# A nanobody against sugar phosphate isomerase YwlF

The nanobody covers a surface of YwlF, a sugar phosphate isomerase from the Terrabacteria group, where a helix runs beside loops and a strand, mixing hydrophobic and acidic side chains.

Target sequence: MKIALGSDHGGFVLKEEIKGHLLAKGYEVEDFGCYSLDSVDYNEAAISVSEGVASGLFNRGILVCGTGIGMSIMANKVKGIRAALVHDLFTAKATREHNDTNVLTMGGRVIGGGLALDIVDTWLETEFSNAERHLRRITKINNY

Starting nanobody: EVQLVESGGGLVQAGGSLRLSCVASGITLGGILLAWYRQPPGNERDWVATILFHHLYYADSVKGRFTVSRDNAKNTLYLQMNSLEPEDTATYYCWDRHNDIWGQGTLVTVSS

The predicted pose of the binder on its target:
């Protein structure tokens, strides 16, 4: 599974923790930045991750900023992306099972690394249910 | 009216080189994802290369032989194909993901 990562400066530390975790688990990872704590706009990282996922270059994307909200908004502007802002294990599982989300967003100022890594693992390891009602709803989302 | 037009295909001997061009009109080739695909005779369309902003990605089968690039001033995407092999024979298409449009294709034939 090939995973694209991105952050702004507010999500940089958490993104680096996630990156180290994923590499240790044997995932193939591409990091689209940011690469330091210096203040940067999140837009290029969000666009690069989201376009890469939507085109099939990557299977999943993970975007981190201070709150995760800006990343979620930007990612969902990209056609083919279903991004979920997730800060708990219940919705990490539900958004995969029901919404077949392909981009995860989180806030580095909202949750600690321990919970974030558990969310990432749950989100990556949970399969889409393939229930007809969810497929139908996803099709409507993708075609809007 | 958004349009992509490929050119530069032709007949070439194995080991040779070609440069394909894809000219866009009606859109600006910004920092958006652009890609080359190819369809070998009797087969499905295969991914070849992608340019995403300044990042370059290649299929394993062409890595080291093909180079994708862009010229924003000319609104053009390029595919430089070196060390061509008979299995590279295909119709080559460019794709603009943002507009979900394909060009008409340019045929590349590599003879042994």
């Amino acid at each position: 599974m090939k995973i694209a990562l991105g952050s702004d400066h507010g999500g940089f530390v958490l993104k680096e923790e996630i990156k180290g975790h994923l590499l240790a688990k044997g995932y193939e990872v591409e990091d689209f930045g940011c690469y330091s704590l210096d203040s940067v706009d999140y837009n290029e990282a969000a666009i690069s991750v989201s376009e890469g996922v939507a085109s099939g270059l990557f299977n999943r994307g993970i975007l981190v900023c201070g709150t995760g909200i800006g990343m979620s908004i930007m990612a969902n502007k990209v056609k083919g992306i279903r991004a979920a802002l997730v800060h708990d294990l219940f919705t990490a599982k539900a958004t995969r099972e029901h919404n077949d989300t392909n981009v995860l967003t989180m806030g580095g100022r909202v949750i600690g690394g321990g919970l974030a890594l558990d969310i990432v693992d749950t989100w990556l390891e949970t399969e889409f249910s393939n229930a007809e009602r969810h497929l139908r709803r996803i099709t409507k989302i993708n075609n809007y | 009216e958004v349009q992509l037009v490929e050119s530069g295909g032709g007949l070439v001997q194995a080991g040779g080189s070609l440069r394909l061009s894809c000219v866009a009109s009606g859109i600006t080739l910004g920092g958006i994802l652009l890609a080359w695909y190819r369809q070998p005779p009797g087969n499905e369309r295969d991914w070849v290369a992608t340019i995403l902003f300044h990042h370059l990605y290649y299929a394993d089968s062409v890595k080291g032989r093909f180079t994708v690039s862009r010229d924003n001033a000319k609104n053009t995407l390029y595919l430089q194909m070196n060390s061509l092999e008979p299995e590279d024979t295909a119709t080559y298409y460019c794709w603009d993901r943002h507009n979900d449009i394909w060009g008409q294709g340019t045929l590349v034939t590599v003879s042994s």

Numbering is sequential along each chain and follows no antibody scheme. All structures and effects come from comparing computed interfaces, not from measurement. Each trial mutates the parent, the best nanobody so far.

## CDR3 and CDR1 along the helix

Q: What does W95S+R97I do in CDR3?

A: The modelled interface deteriorates sharply, and no reliable pose emerges. In the parent, R97 forms a salt bridge with target E51, rests on S55 and hydrogen-bonds to the K79 backbone, while W95 only grazes S55. Isoleucine cannot make those polar bonds, although this trial cannot separate the mutations.

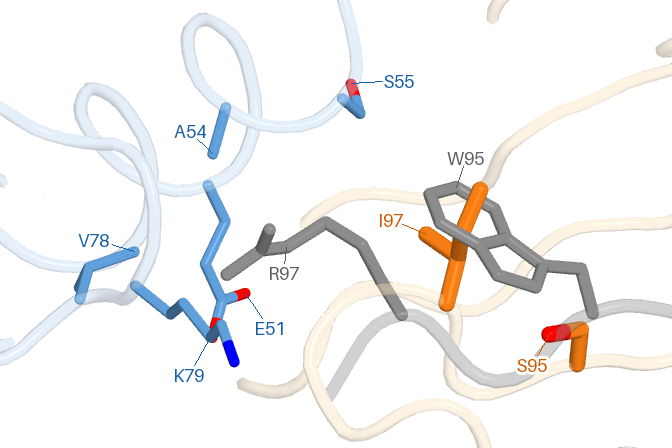
W95S+R97I near target E51, S55 and K79, with old side chains gray, new ones orange and target residues blue. Only one of the repeated predictions is pictured each time, with dashes for its possible hydrogen bonds; only those that persist from model to model count as bonds in the text.

Q: How does L33R+H55I, spanning CDR1 and CDR2, fare?

A: It is predicted to weaken binding greatly, leaving the pose uncertain. The parent's L33 lies against target E51 and S55, and its H55 against target F32. Arginine may be too long for the first site, or isoleucine may suit the second poorly.

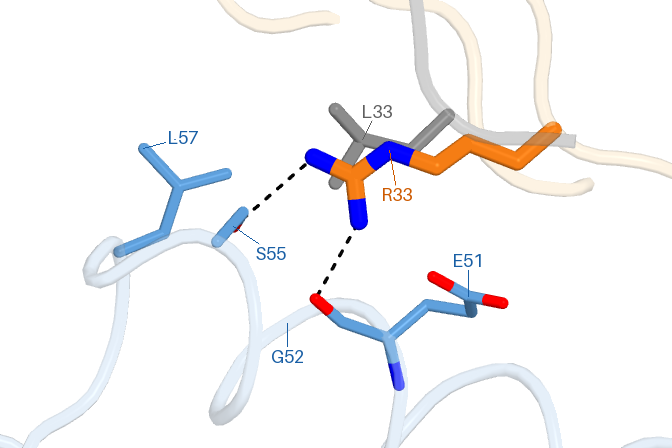
L33R beside target E51, G52, S55 and L57.

## Around the target's F32 and L57

Q: What follows from L52N+Y57W+R97Q?

A: This combination is computed to be highly unfavorable, with no dependable placement. The parent's L52 packs against target F32 and S48, while its Y57 hydrogen-bonds to target E30 and covers L57 and F58. The mutations make the former polar, enlarge the latter and remove R97's charge, so the cause is ambiguous.

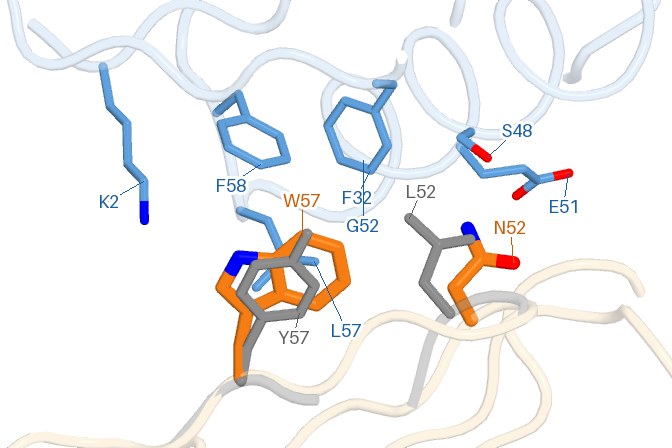
L52N and Y57W laid onto the parent's pose, near target F32, S48, L57 and F58.

Q: What about L52Y alone, in CDR2?

A: It is expected to reduce affinity severely, and the nanobody finds no convincing pose. The space that leucine fills against target F32 and S48 probably accommodates a rigid aromatic ring poorly.

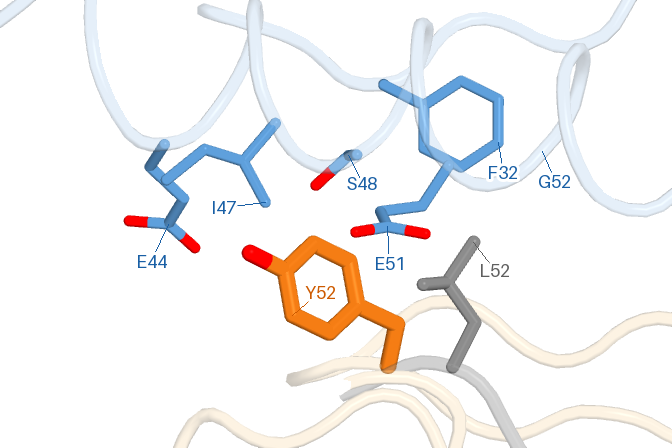
L52Y among target F32, S48, E51 and G52.

Q: How does the complex respond to T50L in CDR2?

A: The mutation is predicted to destabilize it greatly, and the pose becomes unreliable. The parent's T50 sits against target L57. Leucine might seem a natural partner, but its bulk or its lack of a polar group apparently fits badly here.

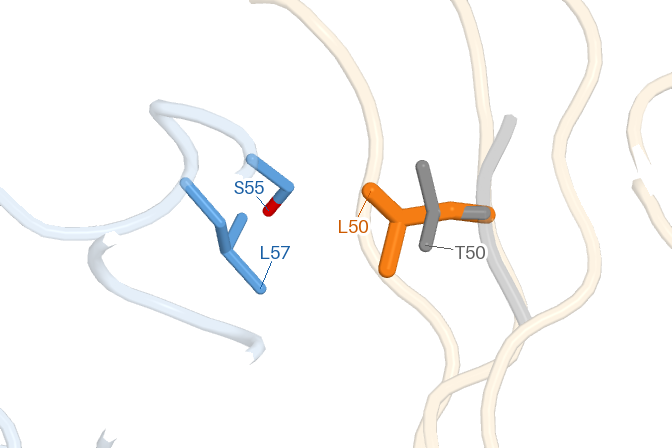
T50L next to target S55 and L57.

## The helix near E51 and S55

Q: What happens with R97S in CDR3?

A: The modelled interface deteriorates badly, with no trustworthy pose. Serine is uncharged and too short to replace arginine's bonds to target E51 and the K79 backbone. This single mutation suggests that R97 is an anchor.

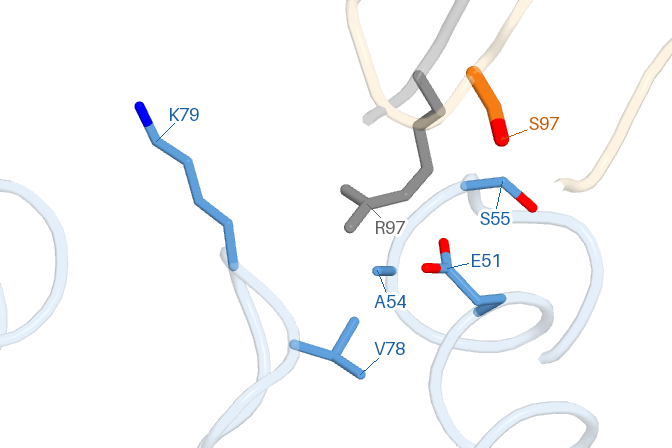
R97S near target E51, A54, S55 and K79.

Q: What does L33V+H98R bring to CDR1 and CDR3?

A: The pair is predicted to strengthen binding and becomes the parent. The smaller V33 keeps leucine's contact with target S55 but loses E51, while binder L52 gains target L57. Neither histidine nor arginine at 98 makes a steady contact here. The fit may be closer, but the contacts do not reveal which mutation helps.

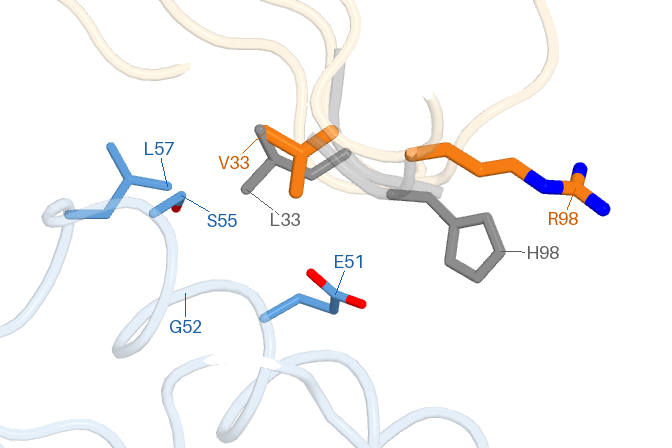
L33V+H98R, with target E51, G52, S55 and L57 drawn.

## CDR2 and the acidic edges

Q: What is the effect of Y57H?

A: It is computed to be unfavorable, so the parent stays. Histidine keeps the hydrogen bond to target E30 and the contact with L57, but no longer packs against E30 or F58. Binder H55 gains a hydrogen bond to E30, which apparently cannot compensate for the lost packing.

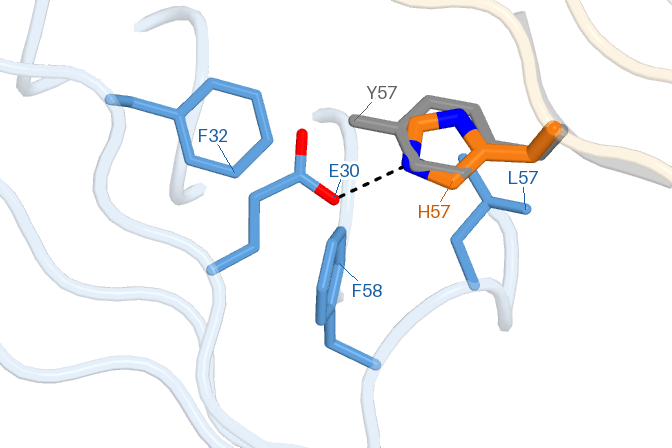
Y57H beside target E30, F32, L57 and F58.

Q: And F53K?

A: It is expected to enhance affinity and is carried forward. Phenylalanine lies against target E44, I47 and S48. Lysine gives up I47 but forms a salt bridge with E44 and hydrogen bonds to the E44 backbone and S48. A flexible, positive side chain seems to suit this polar edge.

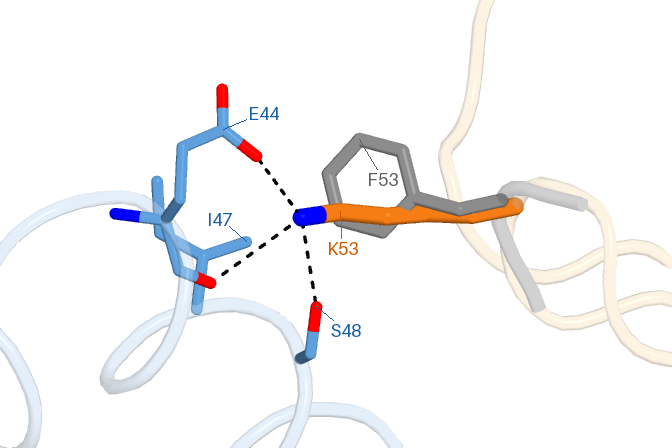
F53K against target E44, I47 and S48.

## CDR2 from the loop to the strands

Q: How does T50L+H55T+Y57F turn out?

A: It is predicted to weaken binding drastically, with no credible pose. H55T removes the ring lying on target F32, and Y57F removes the hydroxyl available to bond with E30. T50L, already unfavorable alone in an earlier parent, could be enough to explain the result.

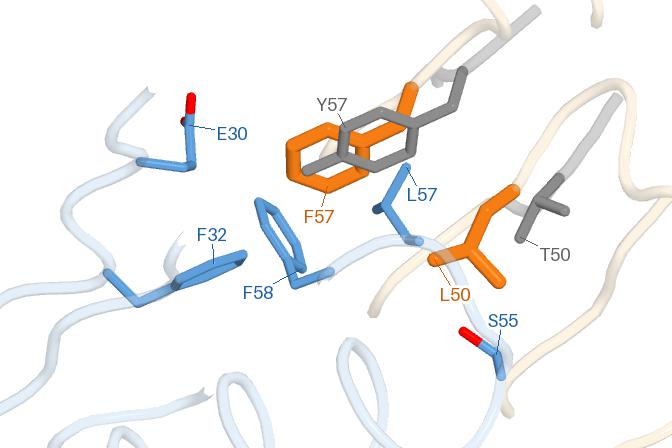
T50L and Y57F near target E30, F32, S55, L57 and F58.

Q: What does T50N+H55W+Y57K do at the same positions?

A: The modelled interface improves, making this the new parent. The pose shifts: N50 keeps target L57 and adds a hydrogen bond to the S55 backbone. W55 leaves histidine's partner F32 to spread over target K2, E28, E30 and F58, hydrogen-bonding to E30. It thus takes over much of tyrosine's role, while K57 touches only target G56.

Elsewhere, binder K53 switches its salt bridge from E44 to E30, and V33 gains target L57. Binder I32 loses target E51, and framework W47 loses L57. No single mutation can be credited for this rearrangement.

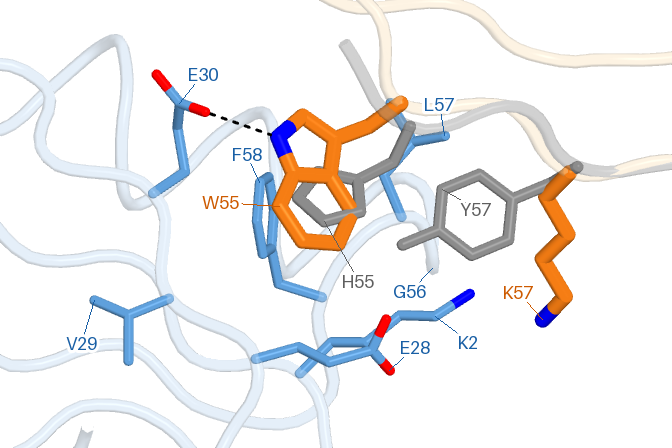
H55W and Y57K, with the old binder laid onto the new pose, near target K2, E28, E30, G56 and F58.

## Contacts with S48, E51 and L57

Q: What comes of G31K+I51T+L52M in CDR1 and CDR2?

A: The set is predicted to stabilize the complex and is kept. Where glycine only skims target S48, K31 forms a backbone hydrogen bond to it. Binder position 51 stays marginal to target L57. M52 reaches both F32 and S48, whereas leucine in this parent reaches only F32. Methionine's flexibility may help, though its effect is not isolated.

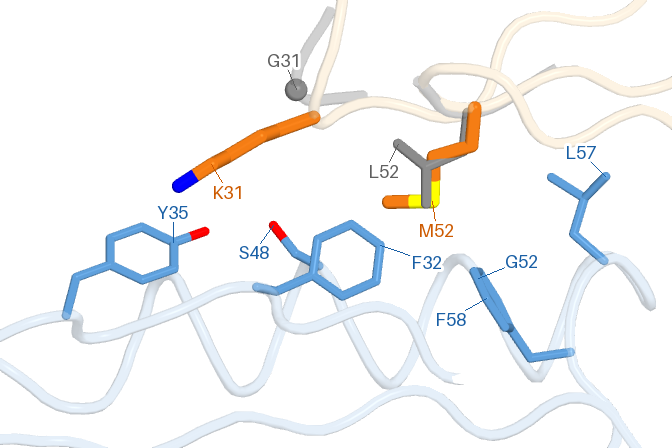
G31K and L52M near target F32, Y35, S48 and L57.

Q: What does K31D+L56Y+R97L do across the three CDRs?

A: A large reduction in affinity is expected, and the pose is unresolved. Leucine cannot replace R97's bonds to target E51 and K79. K31D also reverses a charge near S48, and L56Y enlarges a residue at the fringe of target L57, so these may contribute.

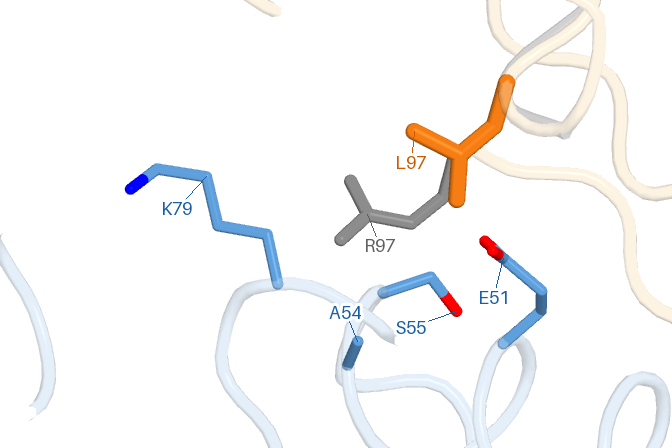
R97L laid onto the parent's pose, near target E51, A54, S55 and K79.

Q: How does R97M fare by itself?

A: It is computed to be strongly unfavorable, with no settled pose. Methionine could mimic some of arginine's packing along target E51, A54 and S55, but not its salt bridge or its hydrogen bond to K79. Length alone appears insufficient.

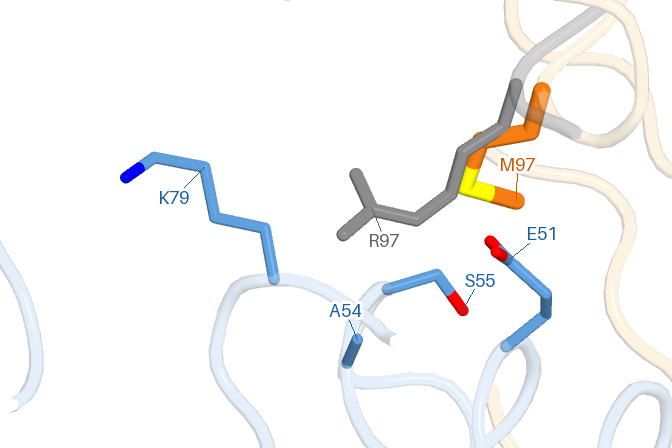
R97M laid onto the parent's pose, beside target E51, A54, S55 and K79.

Q: What does L56I do in CDR2?

A: Predicted binding is essentially unchanged, and the parent is retained. Both isomers merely brush target L57, and binder W55's loss of contact with target V29 appears to matter little.

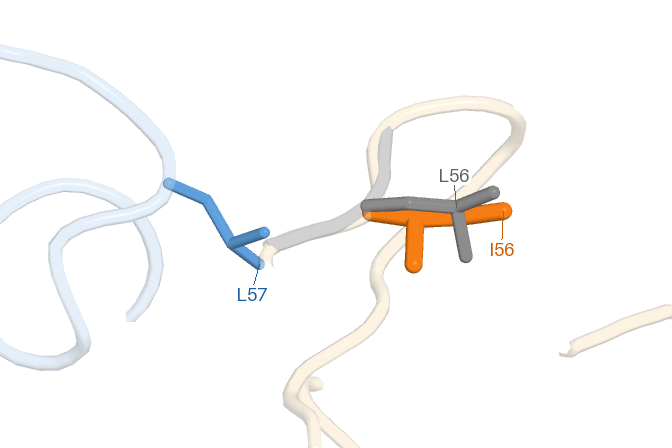
L56I beside target L57.

## What this surface wants

The best design carries G31K+L33V+T50N+I51T+L52M+F53K+H55W+Y57K+H98R. It has a confidently modelled pose and is predicted to bind far more strongly than the start.

Final nanobody: EVQLVESGGGLVQAGGSLRLSCVASGITLGKIVLAWYRQPPGNERDWVANTMKHWLKYADSVKGRFTVSRDNAKNTLYLQMNSLEPEDTATYYCWDRRNDIWGQGTLVTVSS

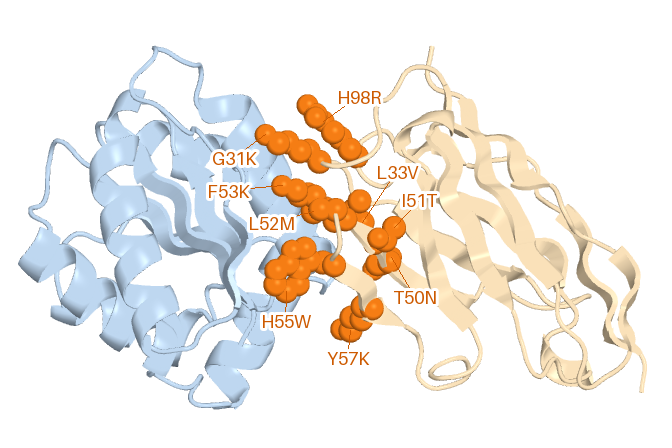
The final complex, with the target pale blue, the binder pale orange and side chains that differ from the start as orange spheres.

The predictions most consistently favor arginine at binder position 97, linking target E51 and the K79 backbone. They also favor positive side chains facing the target's acids: in the final model, K53 pairs with E30 and R98 with E44.

In the middle, they favor modest side chains: valine at 33 against target E51, S55 and L57, polar asparagine at 50 bonding to the S55 backbone, and methionine or leucine at 52 against F32. Tryptophan at 55 covers the strands and F58, and the backbone of K31 holds S48. Most of these choices arrive in combination, so their individual worth is uncertain.

The predictions argue against an uncharged residue at 97, leucine at 50, tyrosine at 52, and giving up the packing on target E30 and F58 without replacing it.